# Designing a minibinder against a YecA family protein from Reinekea

Target, the YecA family protein: MRFTGIPGASDTGDFMSESEQAGIDLQFEDLAELFVKMGSTLSPTYLHGSLTGVLSAGKRMTQEDWVDWALDQMAPTEEIQEAHVTVIQGLYFKTLAELQDEGLSFSLLMPNEDTPMVDRLEALSEWSGSFLGAFGATGVVQETSDMPATLQEILEDLADIAQVDAKSAEDLSSAEDDYIAVAEHVRVSALTVFLEYNEPPANPDDADATVH

Starting binder: LRRFYRQSDRFRRLLRLFARKGNKRGLKVLAEFAKFIDPDDQDDIIDAIREIDSEEFREELIDLLADAADEEDDDSELSQRLRQIVKTFRRRR

Folding the sequences together gives this model.
């Protein structure tokens, strides 16, 4: 008869993490409040765009590397707590799951519709720019001319959106409809890039991998 | 100014890309994108769908558009527009 003694079971049970109970519903406003408390001026939109850019390139990070990279971008001035790490890890898993979801649950991490339109347009520009920067930094494509023409057009559109000056927006009377259309354009673009670089192999037999 | 991208042109190019590769998950992306295309460009969308060589691919896209229309309020302009597209391709028997 073999035994494994557990001398202090009550100590482990009392620390069942609040992060397991917090769920994964990571909304912009909650993350923005957290980032401010961490002493970060980075927008959650920027971080989500950069993460999506890496994932869309077909790259995966260990959770240690992801957290390190996220904290480098955030440049927090406050001491990092375990709860902060849990939320950052949650963002990775939620984003990847949404990109992989057959039901197309992926959405941009954006300020809510009660936010001033100038700030929502600025967030679109930030998302597009951080996506492009991170995608390019992966090195998955050495030359833009090596990409399918449609994907080159997507990157050009995202670059144009990233350079939009929200403060110089013209007539605000149609701004909500314009925002919705451009945001969906950005979302579709990200999903298209993801599908291009994350497709399963046509031949799943690894023994014949030399065939490609 | 506002037309720095052409949504109906993007739809056509993505449809060609996904159809050429047989990428059926891409069709779901296109069905979502169709919801946001300018109503004035609906004929361009119909023309793009008509250009698909694969009848299977076209029928699957039309089924996805029909599903999207059913998910919307019956009175909505979007639901009515999507149903009109579907009707264009389902009237033949």
């Amino acid at each position: 008869m073999r035994f494994t003694g557990i001398p202090g079971a009550s100590d482990t049970g009392d620390f069942m993490s609040e992060s397991e109970q917090a769920g994964i519903d990571l909304q912009f406003e909650d993350l923005a409040e957290l980032f401010v408390k961490m002493g970060s001026t980075l927008s959650p939109t920027y971080l989500h765009g950069s993460l999506t850019g890496v994932l869309s390139a077909g790259k995966r990070m260990t959770q240690e590397d992801w957290v390190d990279w996220a904290l480098d971008q955030m440049a927090p001035t406050e001491e990092i707590q375990e709860a902060h790490v849990t939320v950052i890890q949650g963002l990775y898993f939620k984003t990847l799951a949404e990109l992989q979801d057959e039901g197309l649950s992926f959405s941009l991490l954006m300020p809510n519709e009660d936010t001033p339109m100038v700030d929502r347009l600025e967030a679109l520009s930030e998302w597009s720019g951080s996506f492009l920067g991170a995608f390019g930094a992966t090195g998955v494509v050495q030359e833009t001319s090596d990409m399918p023409a449609t994907l080159q057009e997507i990157l050009e559109d995202l670059a144009d959106i990233a350079q939009v000056d929200a403060k110089s927006a013209e007539d605000l009377s149609s701004a909500e409809d314009d925002y919705i259309a451009v945001a969906e354009h950005v979302r579709v673009s990200a999903l298209t890039v993801f599908l291009e670089y994350n497709e399963p192999p046509a031949n799943p037999d690894d023994a014949d991998a030399t065939v490609h | 100014l506002r037309r720095f991208y052409r949504q109906s042109d993007r739809f056509r190019r993505l449809l060609r890309l996904f159809a050429r590769k047989g990428n059926k998950r891409g069709l779901k992306v296109l069905a979502e994108f169709a919801k946001f295309i300018d109503p004035d460009d609906q004929d361009d969308i119909i023309d793009a769908i008509r250009e698909i060589d694969s009848e299977e691919f076209r029928e699957e896209l039309i089924d996805l558009l029909a599903d999207a229309a059913d998910e919307e309020d019956d009175d909505s302009e979007l639901s009515q527009r999507l149903r009109q597209i579907v009707k264009t391709f389902r009237r033949r028997r």

All structures and binding effects described here are predicted by computation, not measured in a laboratory.

## 1. Y5F

What does the loop swap Y5F do to the starting binder?

It is predicted to be tolerated, with no real gain, so the starting design remains the parent. Either ring rests against target H185, which suggests that the tyrosine hydroxyl adds little.

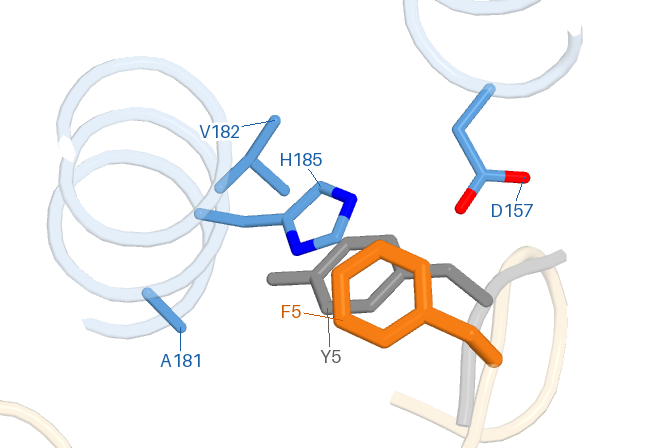
Y5F with target D157, A181, V182 and H185, showing the old side chain in gray, the new in orange and target residues in blue. Throughout, dashed lines are the polar contacts of just the one model drawn; the text follows the consensus of the predictions, so the two can differ.

## 2. Y5N+N23E

How do the loop swaps Y5N+N23E fare together?

The mutant comes out ahead in the prediction and becomes the parent. Binder position 5 lets go of target H185, while position 23 trades a hydrogen bond to target E199 for contact with L195. The binder shifts: its R25 reaches target P200 and the backbone of N198, and its R2 loses a salt bridge to target D178. The new placement may explain the gain, but neither swap can be credited alone.

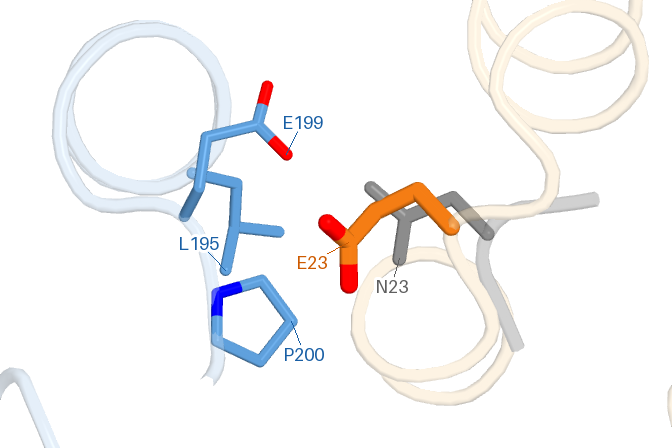
N23E with target L195, E199 and P200.

## 3. K21F

What follows from K21F in the binder's first helix?

Predicted binding is greatly reduced, and the parent stays. Binder K21 forms a salt bridge with target E196, which phenylalanine cannot make. The mutant has no reliable modelled placement, suggesting that this charge pair anchors the helix.

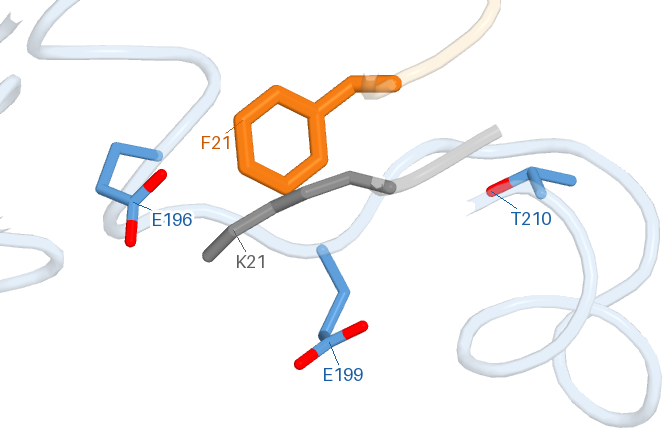
K21F with target E196, E199 and T210.

## 4. L14K

How does L14K, in the same helix, affect the design?

It gives a better predicted binder and is carried forward. Leucine touches target T150 and T192, whereas lysine lies against I154 and V188, probably using its long hydrocarbon stem to meet these nonpolar side chains. Elsewhere, binder F4 gains contact with target I161, and binder R10 loses its hydrogen bond to target H185.

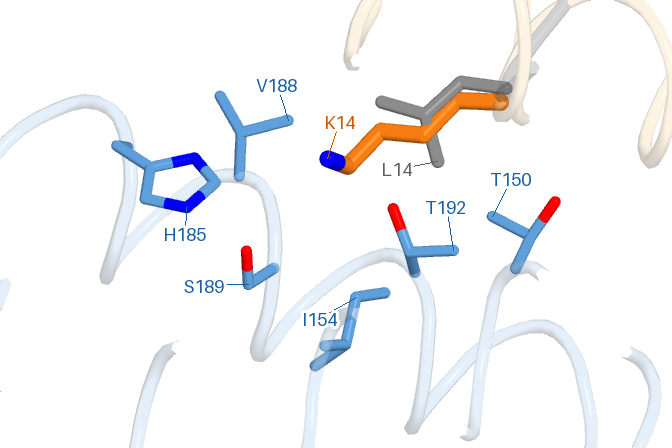
L14K with target T150, I154, V188 and T192.

## 5. E23R+R25K

What happens with E23R+R25K, where the binder's loop meets its second helix?

The pair is predicted to be severely damaging and is dropped. In the parent, binder E23 grazes target L195 and P200, and binder R25 leans on target L195. The mutant cannot be placed with confidence. The charge reversal, the loss of arginine's broad tip, or both could be responsible.

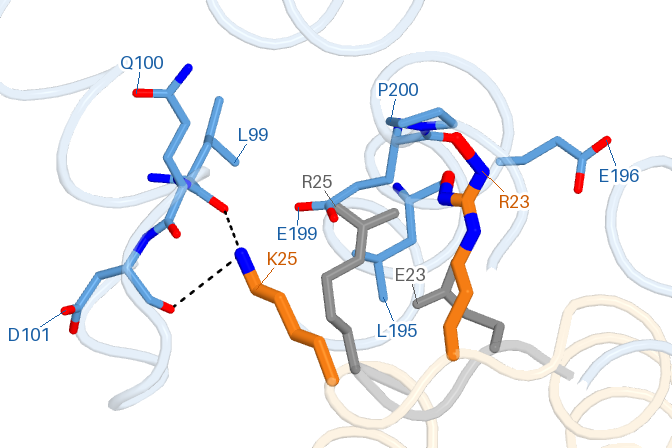
E23R+R25K with target residues including L195, E196, E199 and P200.

## 6. R25K+F33V

How does R25K+F33V, within the second helix, compare with the parent?

It falls far behind in the prediction and is not kept. The parent's R25 contacts target L195 and its F33 covers target H185 and V188, but no dependable arrangement emerges for the mutant. Valine may be too small to replace the ring. R25K now features in two large losses, though neither isolates it.

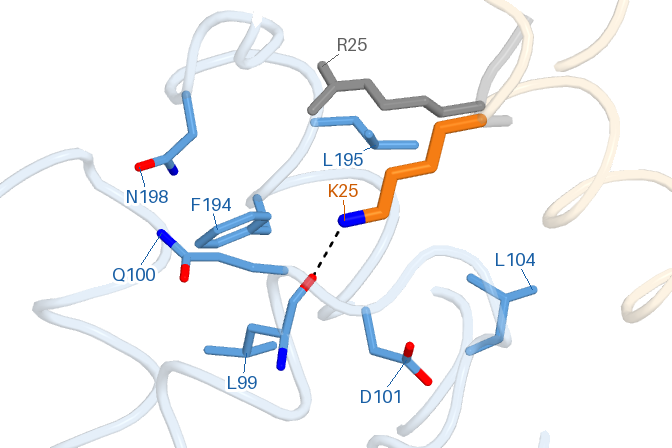
R25K with target residues including L104, L195 and N198.

## 7. L17D+K28T

What is the effect of L17D+K28T, one swap in each of the first two helices?

Predicted binding drops sharply, so the parent stands. Binder L17 sits against target P148 and T150, while aspartate only brushes T150. Binder position 28 touches target L104 either way. Binder K14 loses target I154, and binder E32 gains a salt bridge to target R187 but comes near the like-charged E184. Replacing a nonpolar contact with a charge is a plausible cause, though the swaps are not separated.

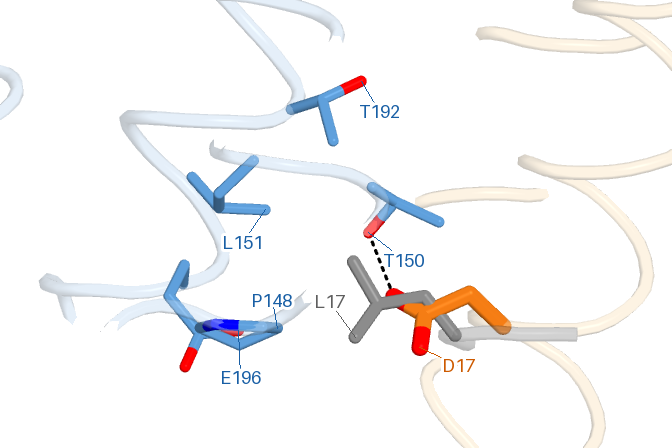
L17D with target P148, T150, L151, T192 and E196.

## 8. R25I

What does R25I do on its own?

This mutant is a much poorer predicted binder and is discarded. Arginine lies along target L195, yet with isoleucine the model finds no convincing complex. Hydrophobic character alone seems insufficient here, and arginine's reach, charge or hydrogen bonding may matter.

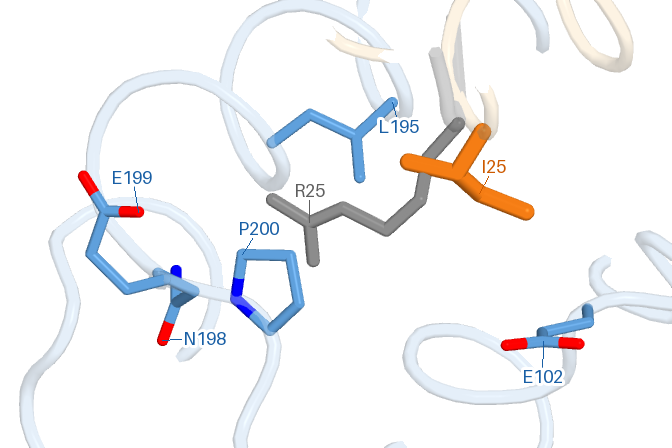
R25I with target E102, L195, N198 and P200.

## 9. R10E+K21R

Where does R10E+K21R, in the first helix, leave the design?

It comes out behind in the prediction, and the parent is retained. Binder position 21 keeps its salt bridge to target E196. Position 10 still touches target H185 but loses E153 and the salt bridge to D157. Although binder F33 gains target E184, placing glutamate near two target acids is the likely cost. An effect of K21R cannot be excluded.

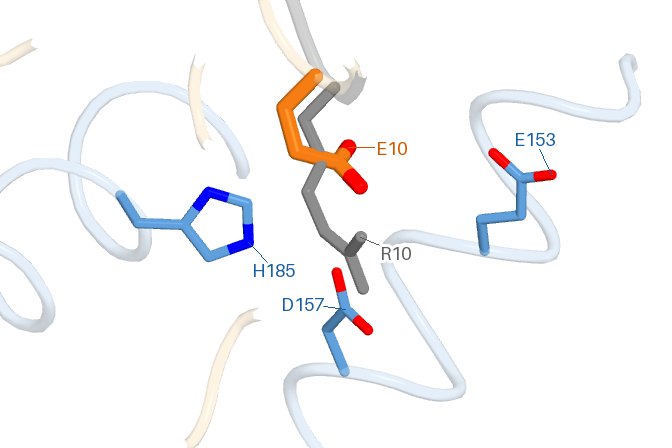
R10E with target E153, D157 and H185.

## 10. E23I

How does the binder respond to the loop swap E23I?

Predicted binding is reduced, so E23 stays. Glutamate only skims target L195 and P200, whereas isoleucine settles against L195 and E199, and binder K28 gains target E102. These added contacts do not explain the loss.

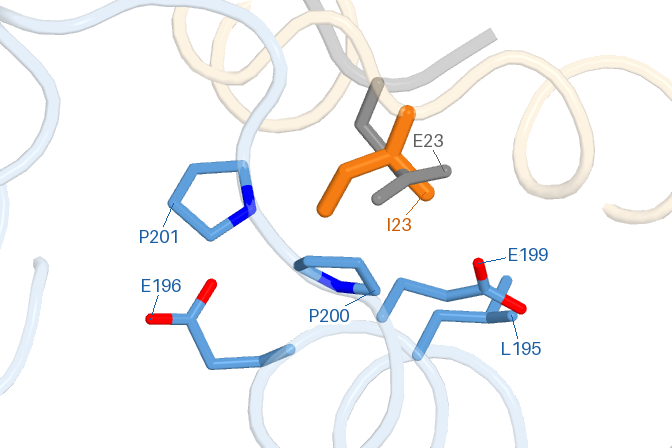
E23I with target L195, E196, E199 and P200.

## 11. Q7S+K14L

What comes of Q7S+K14L in the first helix?

The combination is predicted to be damaging and is set aside. Binder Q7 touches target H185, while the shorter serine has no lasting partner. Leucine at binder position 14 returns to target T150 and T192, giving up I154 and V188. This agrees with the earlier preference for lysine, although Q7S may contribute.

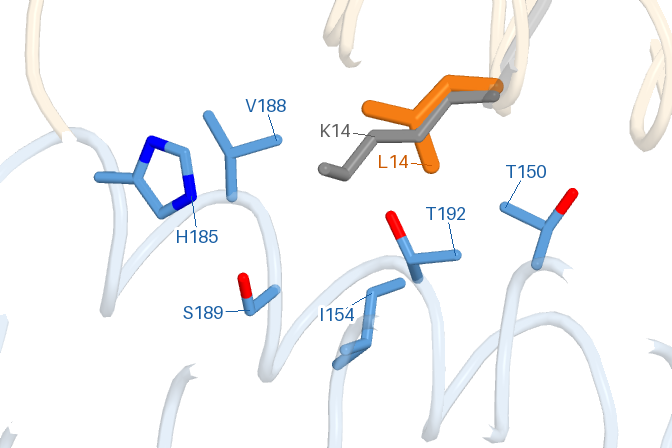
K14L with target T150, I154, V188 and T192.

## 12. L1I+G22F

How does the pair of loop swaps L1I+G22F perform?

The prediction puts it far behind the parent, which stays. Binder L1 contacts target D178 and V182, binder G22 has no stable contact, and the mutant's placement is uncertain. Glycine may permit a turn that phenylalanine disfavors, or isoleucine may fit the first position poorly. This mutant cannot tell these apart.

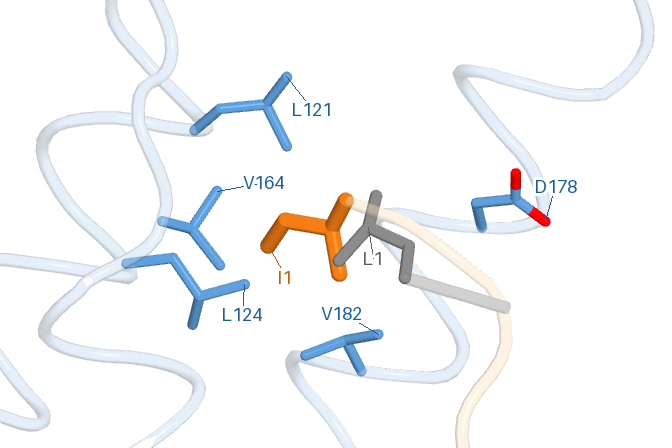
L1I with target L121, V164, D178 and V182.

## 13. N5F

What does N5F do in the binder's opening loop?

Predicted binding is improved, making this the new parent. Asparagine has no steady partner, while phenylalanine meets target D157, I161 and H185. Binder Q7 also gains a hydrogen bond to the backbone of target A181. The ring probably fills space that asparagine leaves empty, so the gain in mutant 2 need not have come from removing tyrosine.

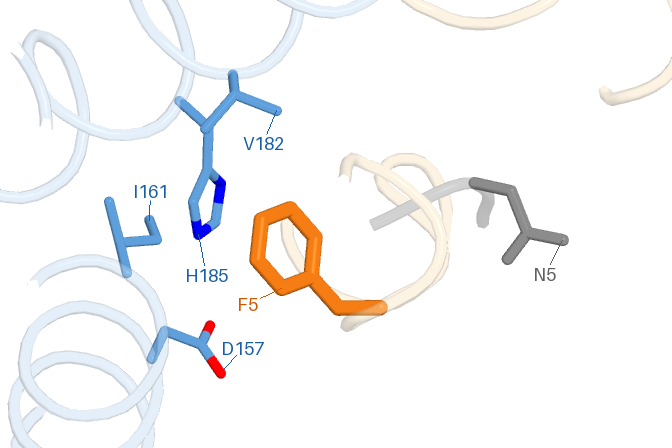
N5F, with the old binder laid onto the new pose, beside target D157, I161, V182 and H185.

## 14. F18A

How does F18A in the first helix turn out?

It is predicted to be highly damaging, and F18 is kept. The ring lies across target T192 and L195, and with alanine there is no trustworthy bound model. A methyl group presumably cannot cover this largely nonpolar patch.

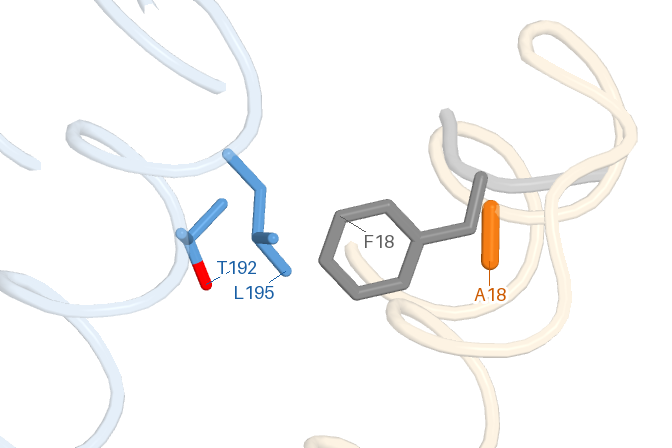
F18A with target T192 and L195.

## 15. K21V

What is the result of K21V in that helix?

The mutant is a far poorer predicted binder and is not adopted. Valine cannot form the salt bridge to target E196, and the binder's position becomes unclear. Together with K21F, this points to a need for a long, positively charged side chain.

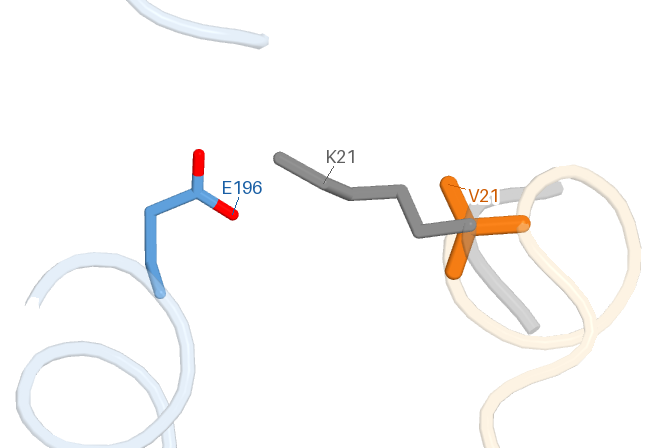
K21V with target E196.

## 16. Q7H+F33Y

How does Q7H+F33Y, spanning the first two helices, compare with the parent?

It is predicted to be advantageous, and both swaps are kept. Binder H7 preserves the hydrogen bond to the backbone of target A181 and also rests against that residue. Binder Y33 retains target H185 and V188, adds E184 and hydrogen bonds to H185. Binder L1, K14 and R25 gain target L121, S189 and E102, respectively, while binder F5 and V29 lose target I161 and L104. Rings with polar groups seem to suit this partly polar surface, but each swap's share is unknown.

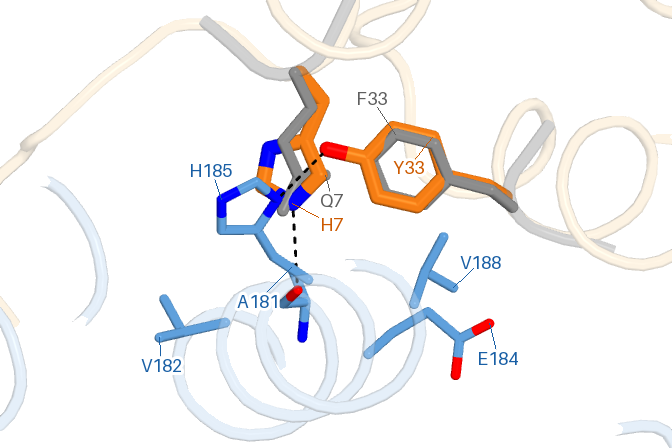
Q7H+F33Y with target A181, E184, H185 and V188.

## What this target wants from a binder

The best design is mutant 16, a far better predicted binder than the start, from which it differs by Y5F+Q7H+L14K+N23E+F33Y. Its interface is modelled with confidence.

Final binder: LRRFFRHSDRFRRKLRLFARKGEKRGLKVLAEYAKFIDPDDQDDIIDAIREIDSEEFREELIDLLADAADEEDDDSELSQRLRQIVKTFRRRR

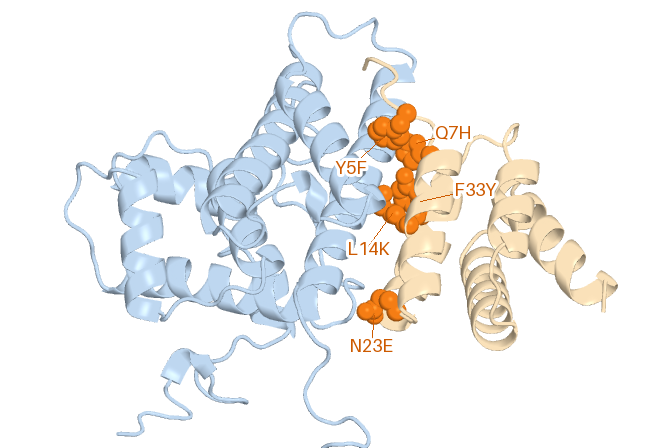
The final complex, with the target in pale blue, the binder in pale orange and side chains that differ from the start as orange spheres.

The predictions favor positive side chains facing the target's acids: binder R10 and R13 at target E153, R10 also at D157, and binder K21 at target E196. They favor arginine at binder position 25, where it lies against target L195 and hydrogen bonds to the backbone of L195 and N198. At binder position 14 they prefer lysine to leucine, and in the final model it touches target I154 and V188 and hydrogen bonds to S189.

Bulky nonpolar side chains supply much of the remaining interface: binder F18 on target T192 and L195, binder L17 on target P148 and T150, and binder F5 on target H185. Binder L1, F4, V29 and F36 extend this surface, though none is tested alone. Binder H7 and Y33 are favored as a pair, and glutamate is preferred to isoleucine at position 23.

The predictions argue against shrinking binder F18 to alanine or putting hydrophobic residues in place of K21 or R25. With less certainty, because the swaps come in pairs, they also discourage acids at binder positions 10 and 17, lysine at 25 and a bulky replacement for G22.